Client: The target's only tyrosine lies on a strand in the site I want to cover. The protein is an HTH marR-type domain-containing protein from Microbacteriaceae, with this sequence: MTSQPTDILESLLTSTHRLTRIAAQETGRTTSPAVWRTLSILTTDGSLRVGDLAKASRVSQPTMTKLLRGLVDDELVYRIADDDDSRAWLIAISDKGTRALVEWRSQLADALGSLFADLDEAEWAVLDHAAQLLATRVSTEAVPA

My starting design is a 76-residue minibinder: SARELRERKQEGYRREIEEAARAKGVSEEDLRELAKALARIRDLANLYEILQRVERSSPEEAKAFVRMLIEIARAR

The two are predicted to dock like this:
């Protein structure tokens, strides 16, 4: 009798959280985690108002406004008029922002290389399949209205 | 609108992935199944990561990766 589904999911949650922490330590403190969390939310959830983005990113709205100023200056995000309320702005990720996020994730993964250096081809195949299964599941959740 | 712009970006990446997969020798049958799997993926970064992987892979690796995506999409 192998692990139950909930035991597997708990292990995945714990392990992925620890992997993220380890990777962040290995890369140092070059960029705020809130920046990458913000870009990730925009790639997943689409365009959001500043207040909603701050809430999802777990920072205050003044902090988010300051972060967004830099992201707009770097062309990683842009403002777009909200069709439902022309006085409101939505924040959207740019193509450059998407590429920057993926590059940052690649740097984190490279930082983890030594942790997995001894895995063989079969073990990598198991991890690859699991990673694609998870990515597909979290990417195909119901589209918000 | 913001929704229309995002949908165009999603479809742009999906089209690029399909073109890259075709260039790697993925069969027309698998391309049709790949298109169905990609239509379910909304995350822009995930679509871009898939594109990069197909582009960086050998033809044999790309075919295997595409078949894995199709298999995962069918496992419902």
């Amino acid at each position: 009798m192998t692990s139950q589904p909930t035991d597997i999911l708990e292990s995945l949650l714990t392990s992925t959280h620890r992997l993220t922490r380890i990777a962040a330590q290995e890369t140092g403190r070059t960029t705020s985690p809130a920046v990458w969390r913000t870009l990730s939310i925009l790639t997943t959830d689409g365009s959001l108002r500043v207040g909603d983005l701050a809430k999802a990113s777990r920072v205050s709205q003044p902090t988010m406004t300051k972060l967004l100023r830099g992201l707009v200056d770097d062309e990683l995000v842009y403002r777009i008029a909200d069709d439902d309320d022309s006085r409101a702005w939505l924040i959207a990720i740019s193509d450059k922002g998407t590429r920057a996020l993926v590059e940052w994730r690649s740097q984190l993964a490279d930082a983890l290389g030594s942790l997995f250096a001894d895995l063989d081809e079969a073990e990598w195949a198991v991890l690859d399949h699991a990673a694609q299964l998870l990515a597909t599941r979290v990417s195909t959740e119901a589209v918000p209205a | 609108s913001a929704r229309e712009l995002r949908e165009r970006k999603q479809e742009g990446y999906r089209r690029e992935i399909e073109e890259a997969a075709r260039a790697k020798g993925v069969s027309e049958e698998d391309l049709r199944e790949l298109a169905k799997a990609l239509a379910r993926i909304r995350d822009l970064a995930n679509l871009y990561e898939i594109l990069q992987r197909v582009e960086r892979s050998s033809p044999e690796e790309a075919k295997a990766f595409v078949r894995m995506l199709i298999e995962i999409a069918r496992a419902r």

Consultant: That tyrosine, Y78, and nearby I80 meet the binder's first helix. A binder loop and the third helix sit by target T43 and T44, while the fourth helix lies along the target helix bearing Q132. Every structure and outcome here is a computer prediction, with no laboratory measurement behind it.

Client: Tell me plainly whether A2M, in the binder's first helix, helps or harms binding.

Consultant: It harms predicted binding. Alanine rests against target I80, and methionine keeps that contact while also reaching L90. The longer side chain may fit this strand surface awkwardly, but the contacts alone don't explain the loss. A2 stays.

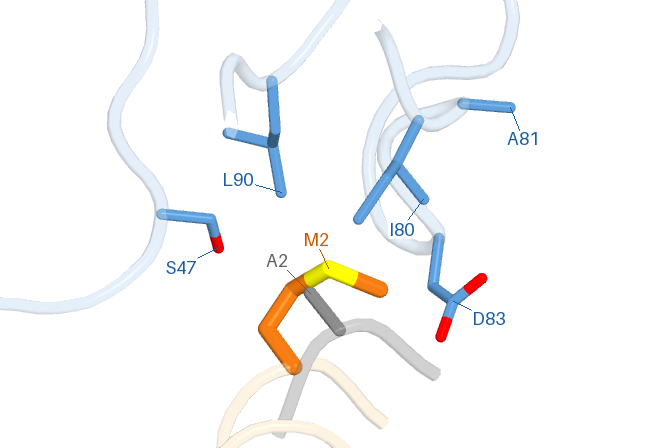
A2M is shown near target I80, D83 and L90, with the old side chain gray, the new one orange and target residues blue. Dashes in these pictures mark polar contacts in a single prediction; the text goes by what most predictions agree on, which may be fewer bonds.

Client: True or false: E7R, in the same helix, would boost affinity.

Consultant: False; predicted affinity stays about level. Neither glutamate nor arginine makes lasting contact with the target, which probably explains why reversing the charge matters so little. The starting sequence remains the working design.

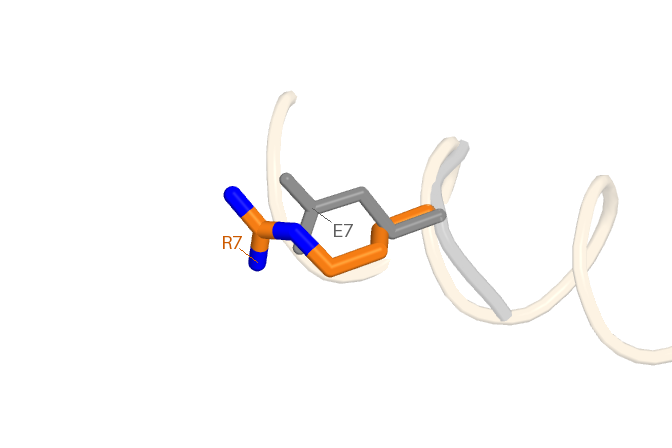
E7R is shown with no target residue close enough to draw.

Client: Does binding survive N46Y, in the third helix, intact?

Consultant: Yes, and it is predicted to improve. Asparagine hydrogen bonds to target S139. Tyrosine instead lies against A135, T136 and S139 and hydrogen bonds to Q132. Its broad ring plausibly suits those small helix residues, while its hydroxyl offers a polar partner farther out. N46Y joins the working design.

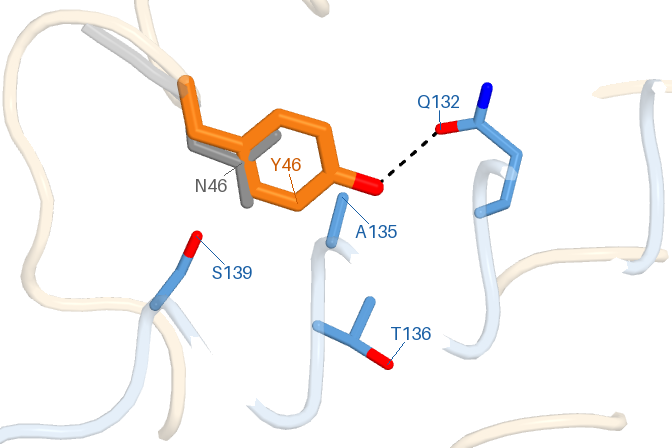
N46Y is shown with target Q132, A135, T136 and S139.

Client: After E4R, in the first helix, does the binder attach better than before?

Consultant: No, in the model it attaches about as before. Neither side chain engages the target steadily, so the new positive charge has no evident partner. E4 stays.

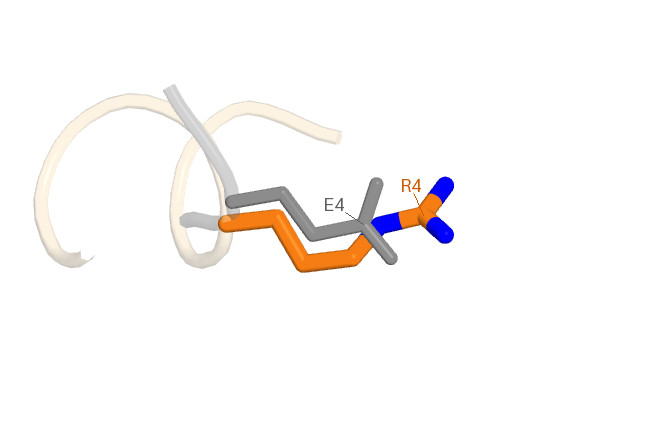
E4R is shown without any target residue in drawing range.

Client: Does E18M, farther along that helix, help or harm?

Consultant: Neither, really, as predicted. Glutamate has no stable contact with the target, and the hydrophobic methionine finds none either. The edit is left out.

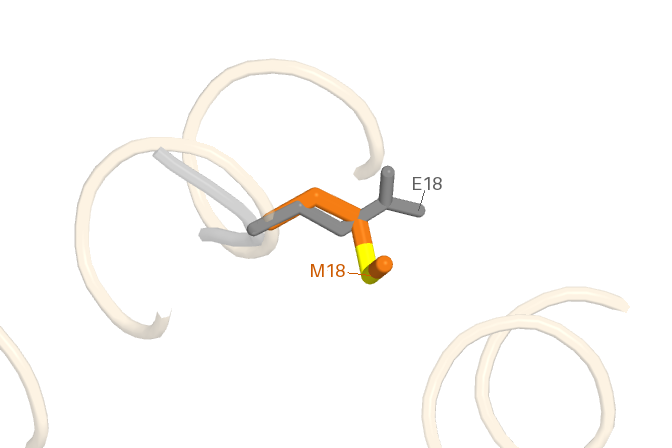
E18M is shown, with the target too distant to draw.

Client: True or false: L44P, at the start of the third helix, would raise affinity.

Consultant: False; computed affinity is about unchanged. Leucine's backbone hydrogen bonds to target T43, whereas proline, which has no amide hydrogen, only grazes T43 and T98. Binder D43 also loses its hydrogen bond to target T44, but binder K9 gains bonds to target S94 and T98, perhaps compensating. L44 stays.

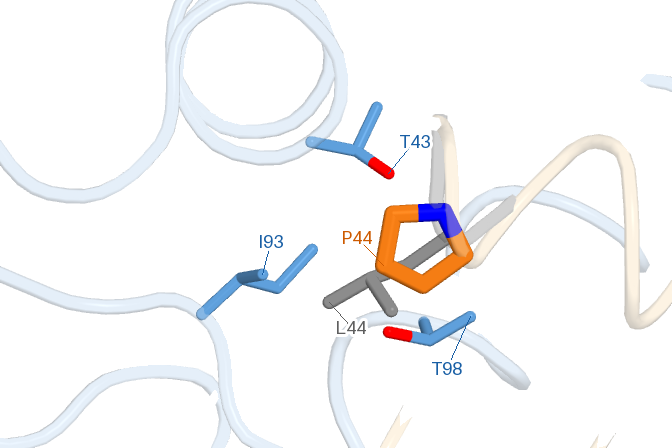
L44P is shown beside target T43, I93 and T98.

Client: Does binding survive D43A, R53E and R76V together?

Consultant: No, it is predicted to weaken greatly. In the working design, loop residue D43 hydrogen bonds to target T43 and T44, third-helix R53 forms a salt bridge with target D128, and terminal R76 lies against target R137 despite their like charges. The candidate cannot be placed reliably, so its contacts are unknown. Glutamate might repel D128, but no single edit can be blamed. None is kept.

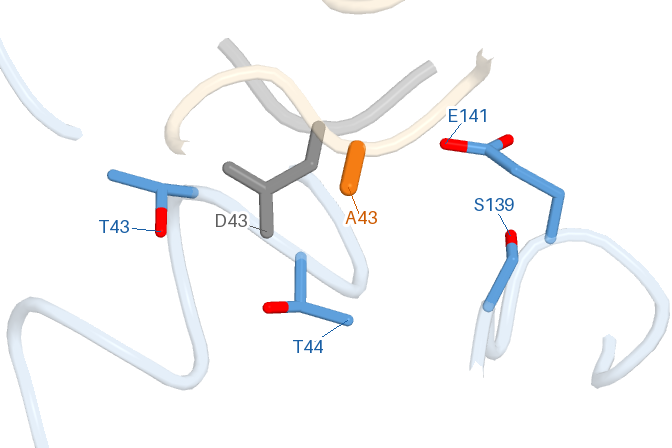
D43A is shown with target T43, T44, S139 and E141.

Client: With I41V and D43A, both in that loop, does the binder attach better?

Consultant: No, it is expected to attach far less well. Binder residue 41 only brushes the target either way. A43 keeps the backbone bond to target S139 but loses aspartate's bonds to T43 and T44. The binder shifts, and its first helix loses contacts with target Y78 and I80. Losing D43 is the likelier cause, though the pair doesn't isolate it. Both edits are dropped.

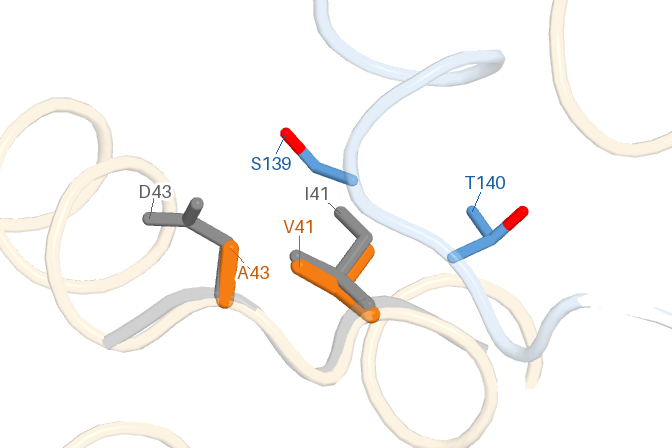
D43A and I41V are shown near target S139 and T140, with the old binder laid onto the new pose.

Client: Tell me plainly whether Y46S helps or harms.

Consultant: It harms modelled binding. Serine just skims target S139, giving up the bond to Q132 and the packing against A135 and T136. A hydroxyl on a short side chain apparently cannot replace tyrosine's reach and surface. Y46 stays.

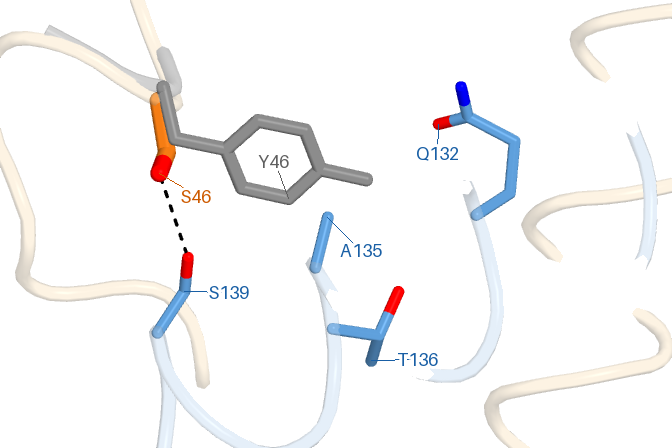
Y46S is shown alongside target Q132, A135, T136 and S139.

Client: True or false: L5I, in the first helix, would boost affinity.

Consultant: False; expected affinity holds about level. Leucine sits against target Y78, while isoleucine, branching closer to the backbone, lightly touches Y78 and I80. This patch seems to tolerate either hydrophobic shape. The working design keeps L5.

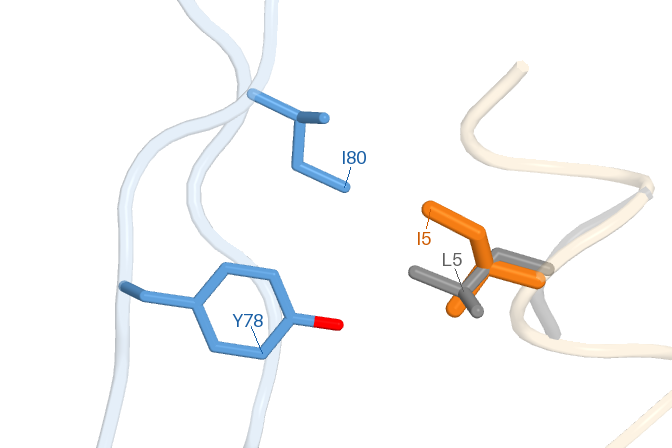
L5I is shown next to target Y78 and I80.

Client: Does binding come through E7R, Q10L and E49M intact?

Consultant: Yes, and the prediction improves. Binder positions 7 and 10, in the first helix, have no persistent target contact before or after. In the third helix, E49 lies against target V102 and pairs with R105, whereas methionine merely grazes Q132. Binder D43 also loses its hydrogen bond to target T44. These contacts don't explain the gain, and although E7R alone is neutral in an earlier candidate, the credit belongs to the group. All three enter the working design.

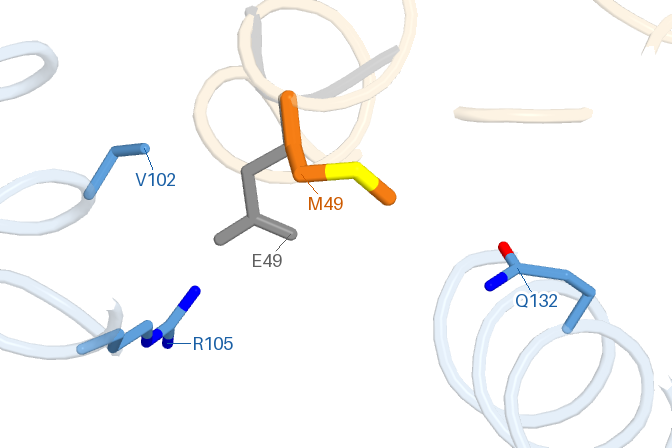
E49M is shown with target V102, R105 and Q132.

Client: After D43Y alone, does the binder attach better than before?

Consultant: No, it is predicted to attach far less well. Aspartate nestles against target T44 and S139, and with tyrosine no dependable bound arrangement emerges. The ring may be too large for that space. Since the candidates with alanine also fare badly, I infer that the loop needs aspartate's particular shape or charge. D43 stays.

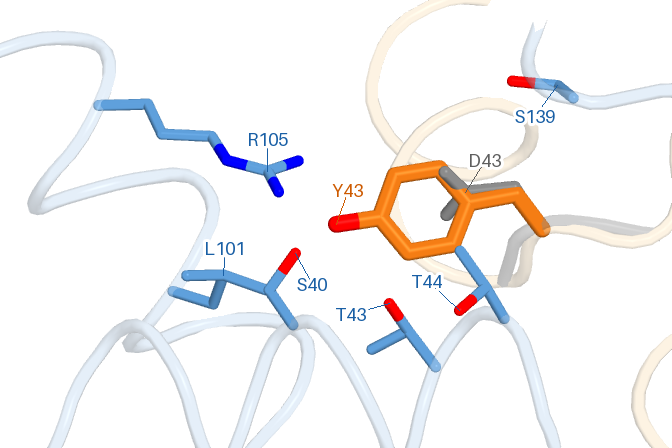
D43Y is laid onto the earlier design's pose, near target T43, T44, R105 and S139.

Client: Does A45S, in the third helix, help or harm?

Consultant: Neither, really, by the prediction. Serine preserves alanine's packing against target T43 and adds a hydrogen bond to R105. That bond may only repay the cost of taking polar groups out of water. A45 stays.

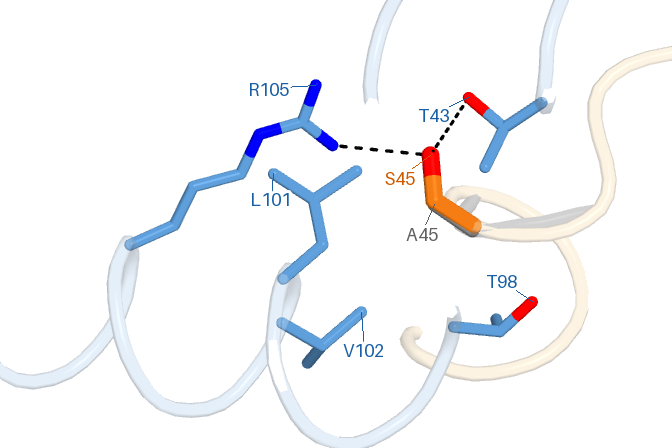
A45S is shown among target T43, T98, L101, V102 and R105.

Client: True or false: K9Q with A73D would raise affinity.

Consultant: True, predicted affinity goes up. First-helix K9 hydrogen bonds to target Y78 and the I93 backbone, and forms a salt bridge with D95. Glutamine retains only the I93 bond. Binder position 73, in the fourth helix, has no regular target contact as either residue. The contacts don't account for the gain, and neither edit is isolated. Both are carried forward.

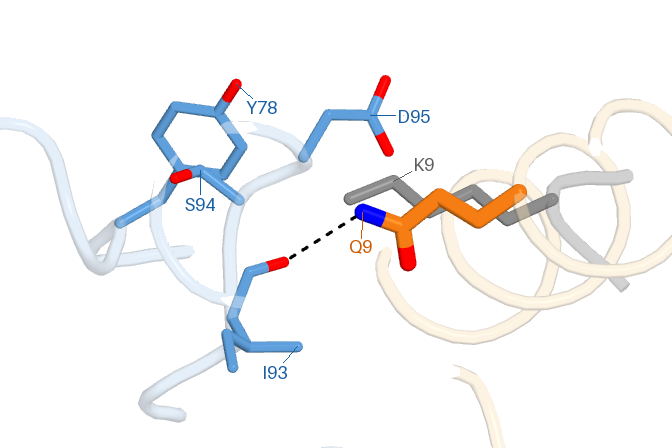
K9Q is shown with target Y78, I93, S94 and D95.

Client: Does binding survive Q9R and Y46T intact?

Consultant: No, modelled binding weakens sharply. Arginine keeps the bond to target I93, adding one to the S94 backbone and a salt bridge with D95. Threonine touches target S139 but loses tyrosine's contacts with Q132, A135 and T136. Given Y46S, the missing ring is a reasonable suspect, though arginine may contribute. Neither edit is kept.

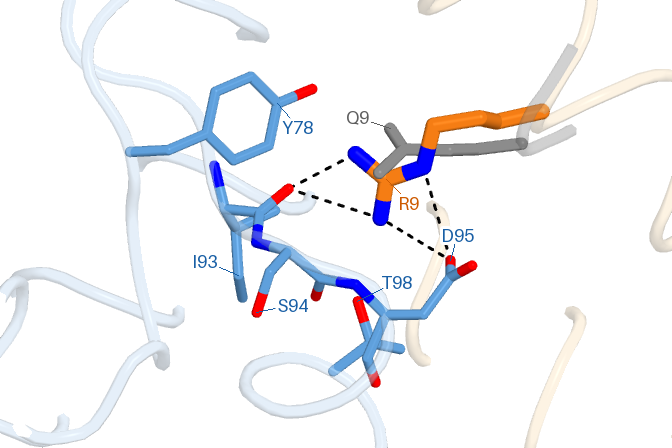
Q9R is shown near target Y78, I93, S94, D95 and T98.

Client: After L44R, Y46L and L69A, does the binder attach better?

Consultant: No, it is computed to attach far less well. Binder R44 keeps the backbone bond to target T43 and reaches I93, while binder Q9 loses its own bond to I93. Of tyrosine's target partners, L46 retains only A135. Fourth-helix position 69 brushes target Q132 either way. Tyrosine's loss may matter again, but the effects can't be separated. The working design stands.

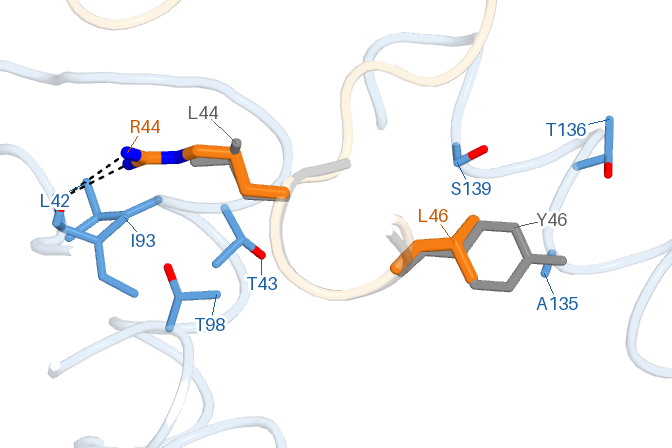
L44R and Y46L are shown with target residues including T43, I93, A135 and T136.

Client: Tell me plainly whether R3K, in the first helix, helps or harms.

Consultant: Neither, really, for predicted binding. Arginine forms salt bridges with D83 and D84 in a target loop. Lysine holds no steady contact, and binder A2 loses its backbone bond to D83. Such pairings may add little where water competes for them. R3 stays.

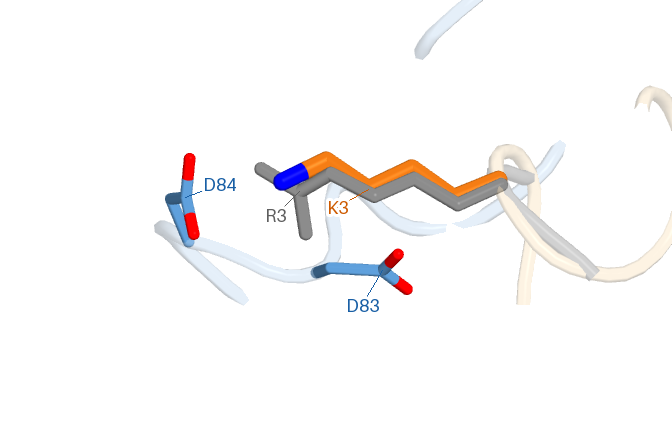
R3K is shown beside target D83 and D84.

Client: Which design comes out best overall?

Consultant: The one carrying E7R, K9Q, Q10L, N46Y, E49M and A73D. Its predicted binding is far better than the start's, and its interface is modelled with confidence. Its sequence is: SARELRRRQLEGYRREIEEAARAKGVSEEDLRELAKALARIRDLAYLYMILQRVERSSPEEAKAFVRMLIEIDRAR

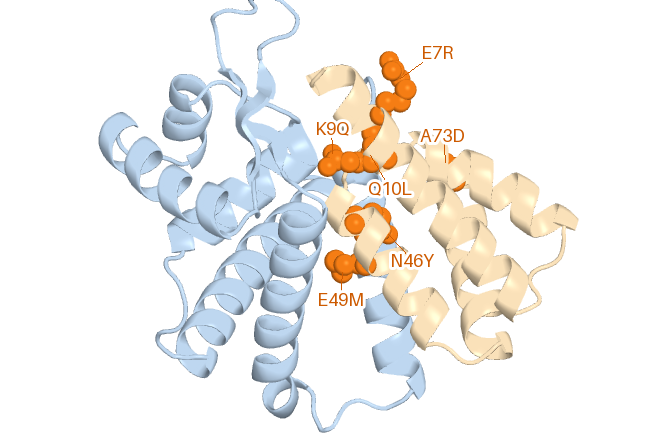
The final complex is shown with the target pale blue, the binder pale orange and side chains that differ from the start as orange spheres.

Client: What does this target want from a binder?

Consultant: The predictions most clearly favor tyrosine at binder position 46, covering target A135 and T136 and bonding to Q132, and aspartate at 43, against target T44 and S139. They prefer alanine to methionine at binder position 2, by target I80, and accept leucine or isoleucine at 5, by target Y78. Binder Q9 and M49 are favored only along with their companion edits.

The modelled interface also uses binder R6 to bond with the backbone of target T43 and T44, binder Y48 to cover target R99 and V102, and the binder's hydrophobic F65, M68 and I72 to line the helix around target Q132. Binder R53 pairs with target D128. No candidate tests these individually.

The predictions argue against replacing Y46 with smaller residues, or D43 with alanine or a bulky ring. They also give little reason to chase polar contacts for their own sake, since an added hydrogen bond can leave a design level, and a design can improve while losing a salt bridge.